Tuning a minibinder against a bacterial IS200-like transposase domain

The target is a bacterial protein containing a transposase IS200-like domain, and the sequence used here may cover only that domain: MPRYRRSFVPGGTYFFTVKTERNATIFNDGAVVGMLGDVLREARQRWPFGIPALVLLPDHLHSIWTLPAGDDAYSMRWGWIKKTFTARFLAAGGAELVTTESRRRNRRRGVWQRRFWEHTVKDEQDFEAYFDYIHWNPVKHGYVNCPADWPHSSFHRWVKRGVYPAHWGCSVQPPRVTSIGEVGE

The binding site spans helices, strands and loops, with a patch of aromatic and aliphatic side chains bordered by acidic and basic ones. All structures and binding effects described here are computed predictions, and none has been measured.

The starting binder has 67 residues and three helices: MSLKDLFDDKGFTEEELEQYKNTPFFKYLMKQLKKQYEEAKERGEVTEQMEKNYNLAQKVAKKLKKE

This is the structural model for those sequences.
């Protein structure tokens, strides 16, 4: 599939997958999780956008964003987030996960994979599939038996708000998330 | 500050729901709030927060239809 670059409807709703370099499990460390949270909050202050869903796994995240009217600049936001997080992660003693060869050839900071995967959400049914996928994802990966048991997830907010029952998505009753297309994992 | 600040919310505000009203999220949200509310009501499990969120979402939906 060719690398995408498309005109997006301003004010769109987007699903993303963003991965660490070489699938490093840096988010097993609570201080590192907090650092990403701070960077995301700062990005939202500078360039407002909504985050209806986010799940953070040890080596990647999935999120749904809503951008404001007239705004389609999700690539700029991710660029800033990755760069700012990387600078803070390295300053706090975090390690780049690059080979010596990679450092010689590219002189790059190897905390994140350069690309992210994106899907523009079309309608309610499409939204539901990705929203459920995000919240079920820790169960899919085998980290927990129920979404309620994964702390780094928007699931808990939506239980409190009455969108999900607390027992939703446990491993013995998987949701219908396999009907969505690729998610960039 | 932490990642949980993105998820620690006690309920909807009218302003928040107004921001979503023209997105696929709002249609999904209205459907799910109704579904969960009605199912909880059948089991006698409706919480005060659940009812407040459902009622606020319905208020916003009525305003949208009048626009």
């Amino acid at each position: 599939m060719p690398r995408y670059r498309r005109s997006f409807v301003p004010g769109g709703t987007y699903f993303f997958t963003v991965k660490t370099e070489r699938n490093a499990t840096i988010f097993n460390d609570g201080a590192v999780v907090g650092m990403l949270g701070d960077v995301l909050r700062e990005a939202r202050q500078r360039w407002p956008f909504g985050i209806p869903a986010l799940v953070l796994l040890p080596d990647h995240l999935h999120s749904i964003w809503t951008l404001p009217a007239g705004d389609d600049a999700y690539s700029m936001r991710w660029g800033w987030i990755k760069k700012t997080f990387t600078a803070r992660f390295l300053a706090a003693g975090g390690a780049e996960l690059v080979t010596t060869e990679s450092r010689r050839r590219n002189r790059r900071r190897g905390v994140w994979q350069r690309r992210f995967w994106e899907h523009t959400v079309k309608d309610e049914q499409d939204f539901e599939a990705y929203f459920d996928y995000i919240h079920w994802n820790p169960v899919k990966h085998g980290y927990v038996n129920c979404p309620a048991d994964w702390p780094h997830s928007s699931f808990h907010r939506w239980v409190k708000r009455g969108v999900y029952p607390a027992h939703w998505g446990c491993s013995v009753q998987p949701p219908r998330v396999t009907s969505i297309g690729e998610v960039g994992e | 500050m932490s990642l949980k600040d993105l998820f620690d919310d006690k309920g909807f505000t009218e302003e928040e729901l107004e921001q979503y009203k023209n997105t696929p999220f709002f249609k999904y949200l209205m459907k799910q709030l109704k579904k969960q509310y009605e199912e909880a009501k059948e089991r006698g499990e409706v919480t005060e927060q659940m009812e407040k969120n459902y009622n606020l979402a319905q208020k916003v939906a009525k305003k949208l239809k009048k626009e």

Swaps always refer to the binder, and target residues are marked as such.

What do S2E and A57V do together? S2 only grazes target G34, and A57, in the third helix, has no lasting contact. Predicted affinity is about unchanged, and neither swap is kept. Neither new side chain engages the target, which probably explains the indifference.

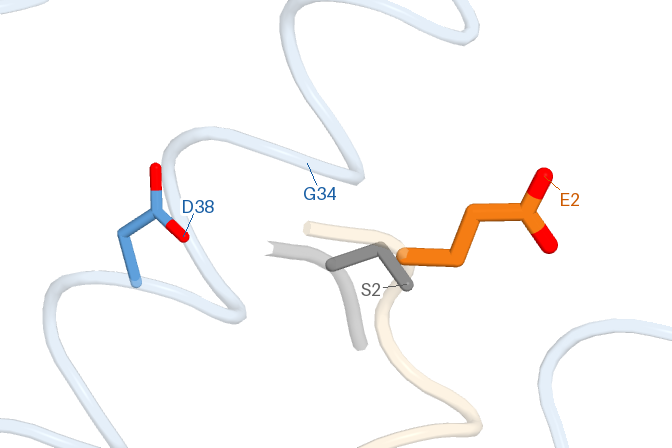
S2E near target G34 and D38, with the old side chain in gray, the new one in orange and target residues in blue. Here and below, any dashes link polar atoms that lie close in one sampled model; the description keeps to bonds found in a majority of the models.

Does L64K matter? L64 sits in the third helix, off the interface. Predicted affinity stays level, so the starting design stands. The lysine also makes no steady contact, leaving its charge without an evident partner on the target.

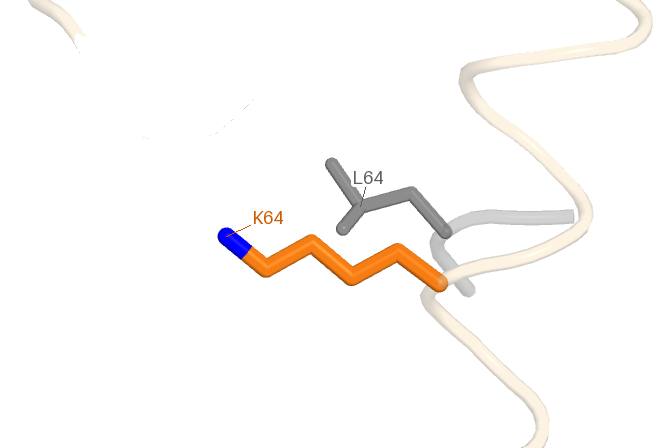
L64K, with no target residue near enough to show.

What about F12Y with Y28R? F12, in a loop, rests on target W158 and R161, while Y28, in the second helix, lies against target F127, E128, F131 and V163. The result is a large predicted loss. The binder can no longer be placed with confidence, so there are no new contacts to read. Putting a charge into a mostly hydrophobic patch is a plausible cause, but the added hydroxyl at position 12 could also contribute.

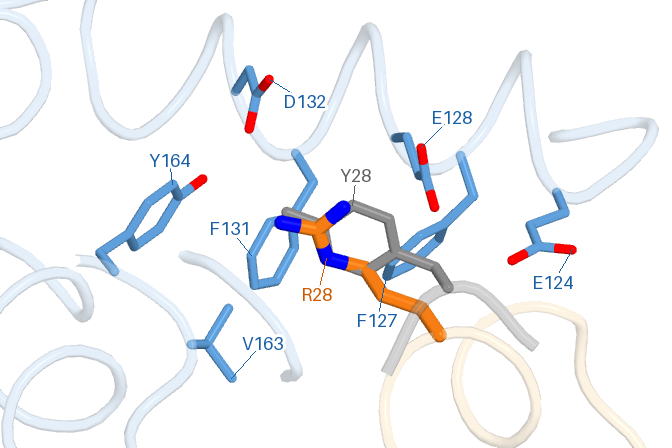
Y28R among target residues including F127, E128, F131 and V163.

How does the second helix take K27P? The lysine leans on target E124. Predicted affinity increases, and this variant becomes the best design so far. Proline still touches target E124, and binder Y20 now meets target P52. Proline is often tolerated in a helix's first turn, where its rigidity may help position the neighboring segments.

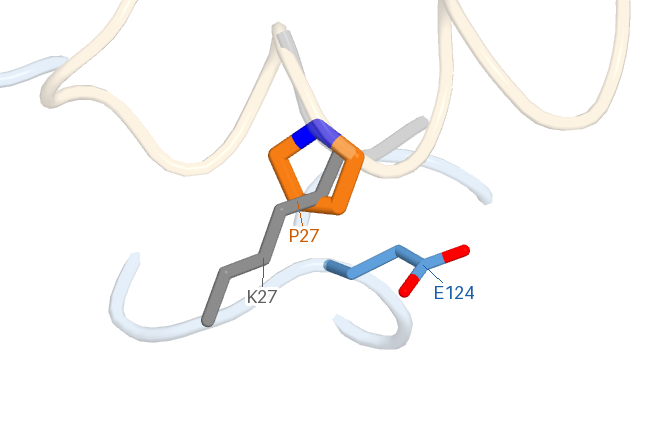
K27P beside target E124.

What happens with Q19W in the first helix? The glutamine just brushes target F49 and G50. There is little predicted change, and the swap is dropped. Tryptophan does settle against target P48, F49 and P68, a reminder that more contact need not mean higher predicted affinity.

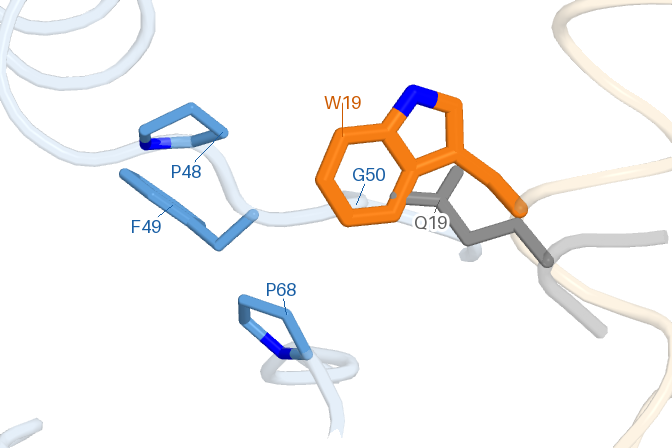
Q19W with target P48, F49, G50 and P68.

How do L3K, D9S and P27A fare? L3 nestles against target V33, G37, L54 and L56, D9 touches target K160, and P27 touches target E124. Predicted affinity is lower. K3 only skims the surface, S9 moves to target H156, and A27 keeps the contact with target E124. Binder Q49 and N53 pick up target K160, while binder F7 loses target S154. Giving up proline's rigidity or leucine's packing could be responsible, but the swaps cannot be separated.

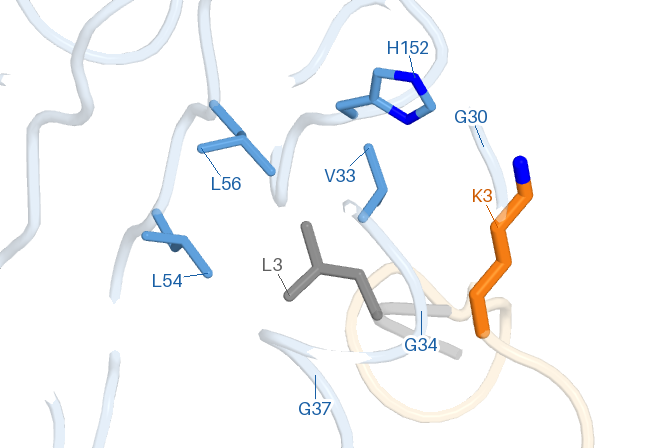
L3K near target residues including V33, L54, L56 and H152.

What comes of S2T, L3H and Y20D? S2 is at the fringe, L3 occupies its hydrophobic patch, and Y20, in the first helix, lies on target P52 and T66. Predicted affinity holds roughly steady, and nothing is carried forward. T2 and H3 have no stable contacts, while D20 hydrogen-bonds to target T66 and binder D9 gains a salt bridge to target R161. These polar links may offset the lost packing, or the leucine may simply be dispensable.

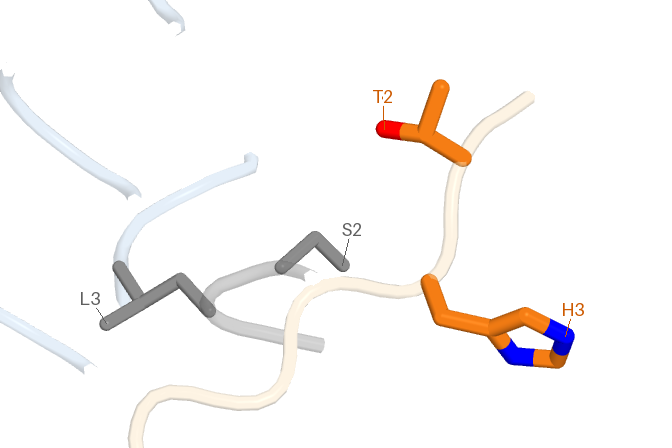
L3H and S2T, with the old binder overlaid on the new pose and no target residue close enough to draw.

Does K10Y make a difference? This loop lysine hydrogen-bonds through its backbone to target R161. The variant shows neither a clear predicted gain nor a loss and is set aside. Tyrosine only grazes target R161, suggesting that the backbone bond is not essential.

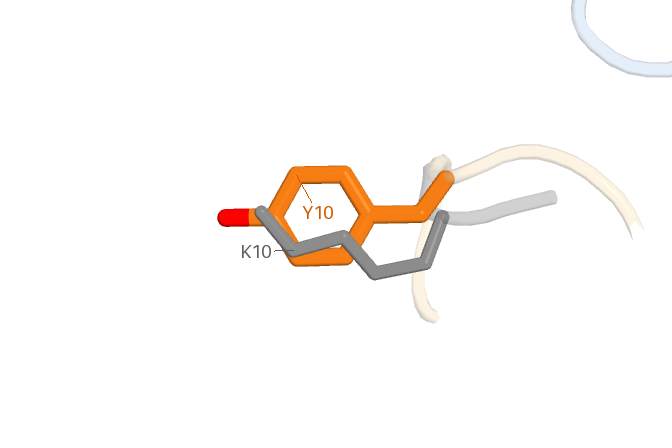
K10Y, with no target residue within drawing range.

And L3E with K10P? L3 still contacts target V33, G37, L54 and L56, and K10 has its backbone bond to target R161. The pair brings a predicted gain and joins K27P in the best design so far. E3 touches target V33 and hydrogen-bonds to target H152, while P10 hardly reaches target R161. Binder L6, F7 and D9 gain contacts with target G37, L56 and R157, respectively. The loop may be better seated, through the glutamate's bond, the proline's stiffness or both.

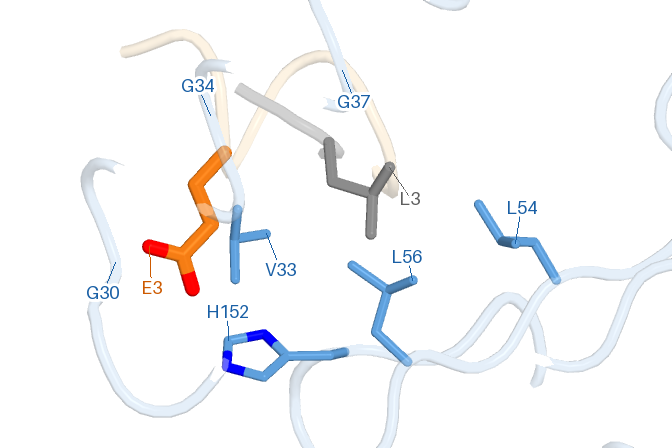
L3E near target residues including V33, L54, L56 and H152.

What follows from E3D and Q32K? E3 reaches target V33 and H152, and Q32, in the second helix, rests on target V163 and hydrogen-bonds to its backbone. Predicted affinity decreases. D3 loses steady contact, and K32 keeps the packing without the bond. Binder F7 also leaves target L56. Aspartate may be too short, or lysine a poor substitute for the amide.

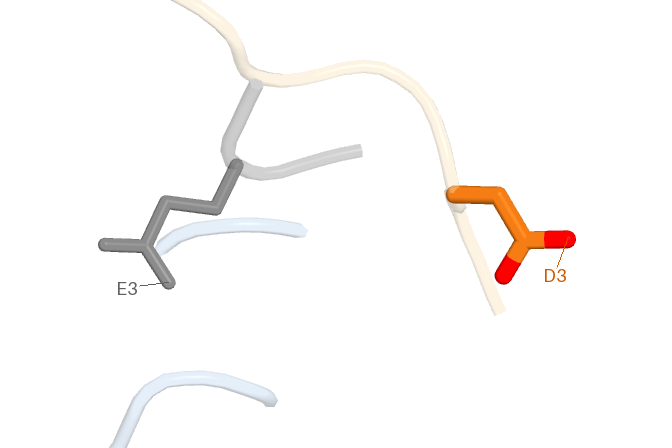
E3D, with the old binder superimposed on the new pose and no target residue near enough to show.

How does the binder respond to L6K and E16P? L6 lies against target G37 and L54, with a backbone bond to target R157, and E16 forms a salt bridge with target R161. This is a predicted loss. Neither replacement holds a contact, and the pose shifts, with binder D9 trading its salt bridge from target R161 to R157. Lysine probably suits the hydrophobic surface poorly, while proline removes a charge and may distort the first helix.

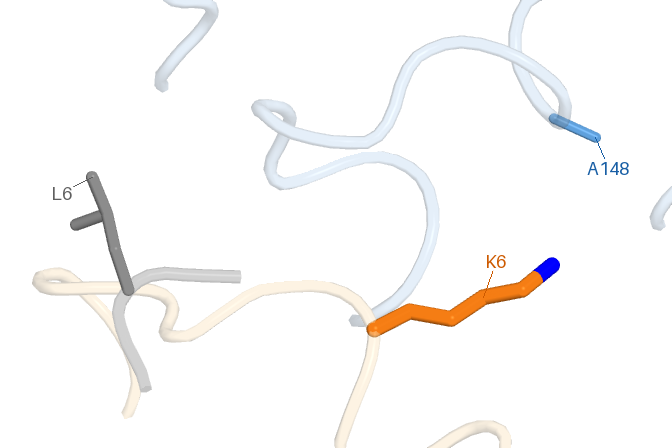
L6K near target A148, with the old binder overlaid on the new pose.

What do D8Y, N22Y and F25M bring? In the loops, D8 brushes target R157 and N22 has no regular partner, while F25, at the start of the second helix, sits against target P52, F127, F131 and W158. Predicted affinity is higher, and all three swaps enter the best design so far. M25 keeps the same partners, and the tyrosines add no contact. Binder L29 now reaches target W158 and the backbone of binder K4 bonds to target R41, though binder L6 loses its bond to target R157. Flexible methionine may fit the aromatic pocket more comfortably, but no single swap can claim the credit.

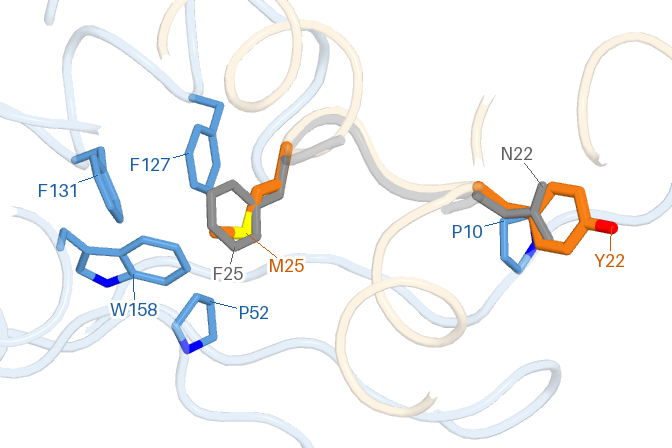
F25M and N22Y with target P10, P52, F127, F131 and W158.

What does P27V do alone? The proline rests on target E124. Predicted affinity decreases. Valine touches the same residue, so the contacts do not explain the result. Backbone shape is a likelier reason, and would also fit the results with lysine and alanine here.

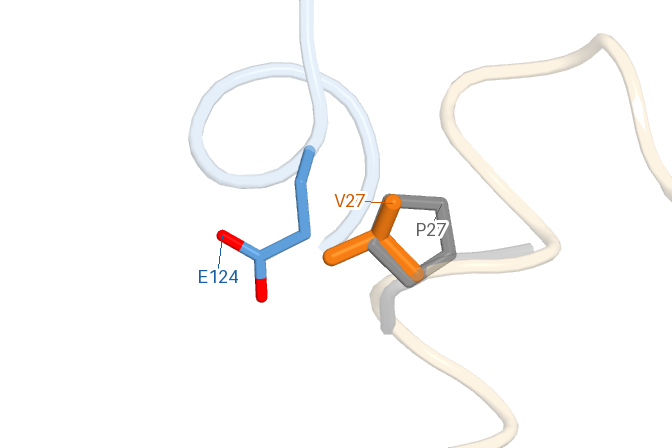
P27V beside target E124.

Where do D5E, D9W and M25V lead? D5 has no steady partner, D9 touches target R157 and pairs with target R161, and M25 fills the aromatic pocket. They lead to a predicted loss. E5 grazes target R41, W9 replaces the salt bridge with a backbone bond, and V25 retains only target F127. Valine seems too short for a pocket that phenylalanine and methionine both span, although the lost charge pair may matter too.

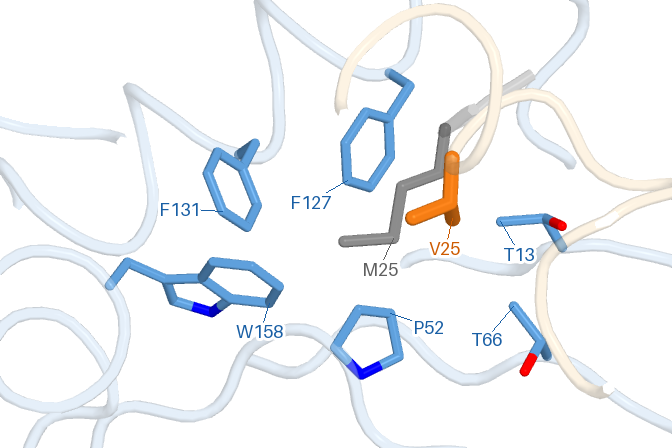
M25V among target residues including P52, F127, F131 and W158.

Do G11T and K31R change things? G11 lightly touches target R161, and K31, in the second helix, forms salt bridges with target E124 and E128. Predicted affinity is much the same, and neither swap stays. R31 preserves the bridges, and the backbone of T11 bonds to target R161. Other loop contacts come and go, perhaps canceling out.

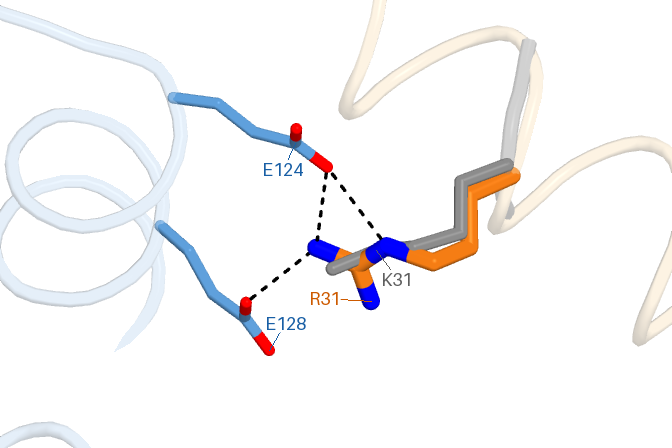
K31R with target E124 and E128.

What about Q19L with Q49D? Q19 now has no lasting contact, and Q49, in the third helix, just reaches target K160. There is no clear predicted change, so both are dropped. L19 meets target T66 and D49 forms a salt bridge with target K160, while binder K4 loses its bond to target R41. Such peripheral additions may be worth little when water competes for the surface.

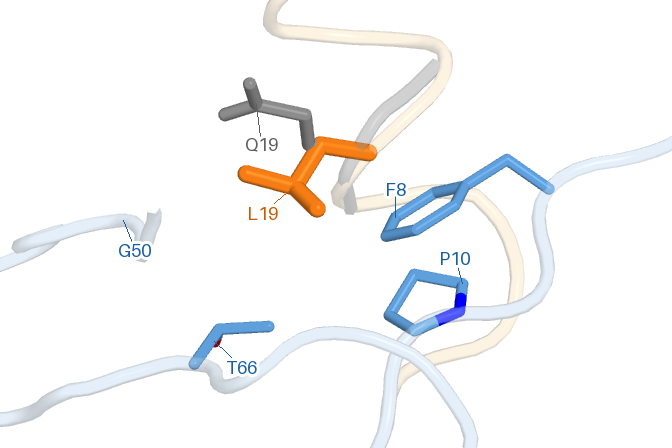
Q19L with target F8, P10, G50 and T66.

How does K31R behave by itself? The lysine pairs with target E124 and E128. Predicted affinity is again level, and lysine stays. Arginine makes the same bridges, suggesting that either positive side chain serves.

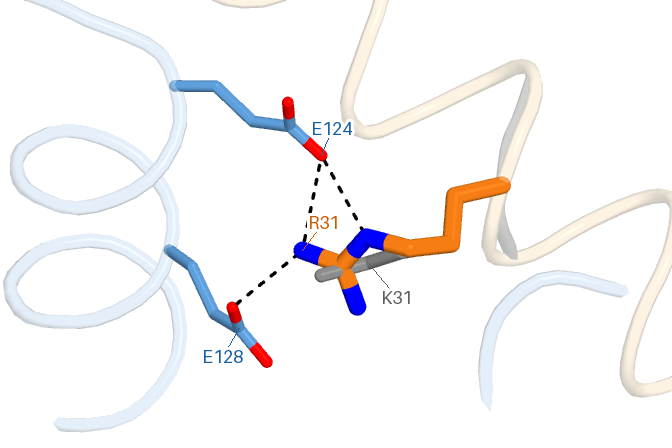
The single swap K31R beside target E124 and E128.

What is the effect of P24K? This proline, just before the second helix, lies on target V121, K122 and D123. Predicted affinity is lower. Lysine keeps those contacts, but binder Y28 leaves target V163 and gains a hydrogen bond to target D132. The proline may help set the angle at which the helix meets the target.

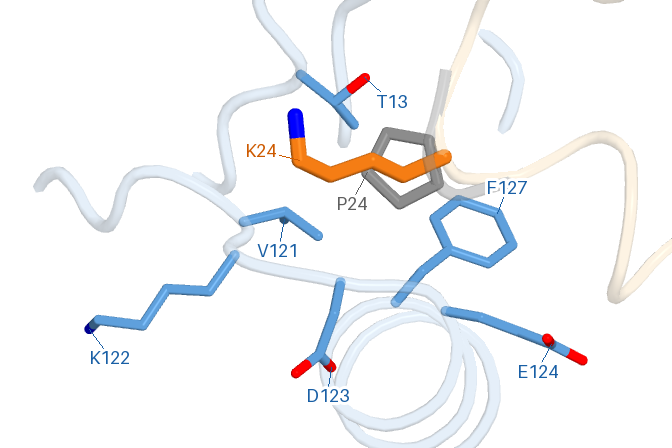
P24K near target residues including V121, K122 and D123.

The best design overall carries L3E, D8Y, K10P, N22Y, F25M and K27P, and shows a large predicted gain over the start, with a confidently modeled interface: MSEKDLFYDPGFTEEELEQYKYTPMFPYLMKQLKKQYEEAKERGEVTEQMEKNYNLAQKVAKKLKKE

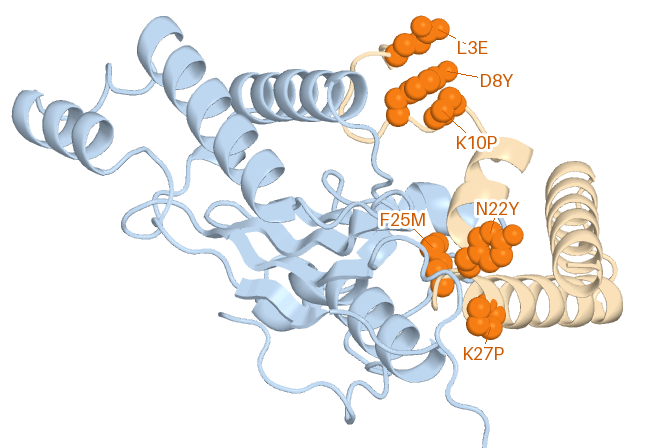
The final complex, with the target in pale blue, the binder in pale orange and side chains that differ from the start as orange spheres.

The predictions favor a hydrophobic center on the binder's second helix. Position 25 suits a long nonpolar side chain spanning target P52, F127, F131 and W158, supported by binder Y28 and L29. Prolines are preferred at binder positions 24 and 27, probably for shape. Lysine or arginine at 31 complements target E124 and E128, while binder Q32, L33 and Q36 cover the region around target V163.

In the opening loop, the favored design places nonpolar L6 and F7 on target L54 and L56, and F12 on target W158. Acidic binder residues D9 and E16 pair with target R161, whose backbone bonds to binder N53. Glutamate at 3 and proline at 10 are favored as a pair, although the glutamate's bond to target H152 does not persist in the final model.

The predictions argue against replacing the prolines at 24 and 27. Less certainly, because these swaps come in groups, they discourage positive charges at binder positions 3, 6, 28 and 32, short side chains at 3 and 25, and removing the acids at 9 and 16. Extra contacts from positions 19 and 49 bring no clear predicted gain.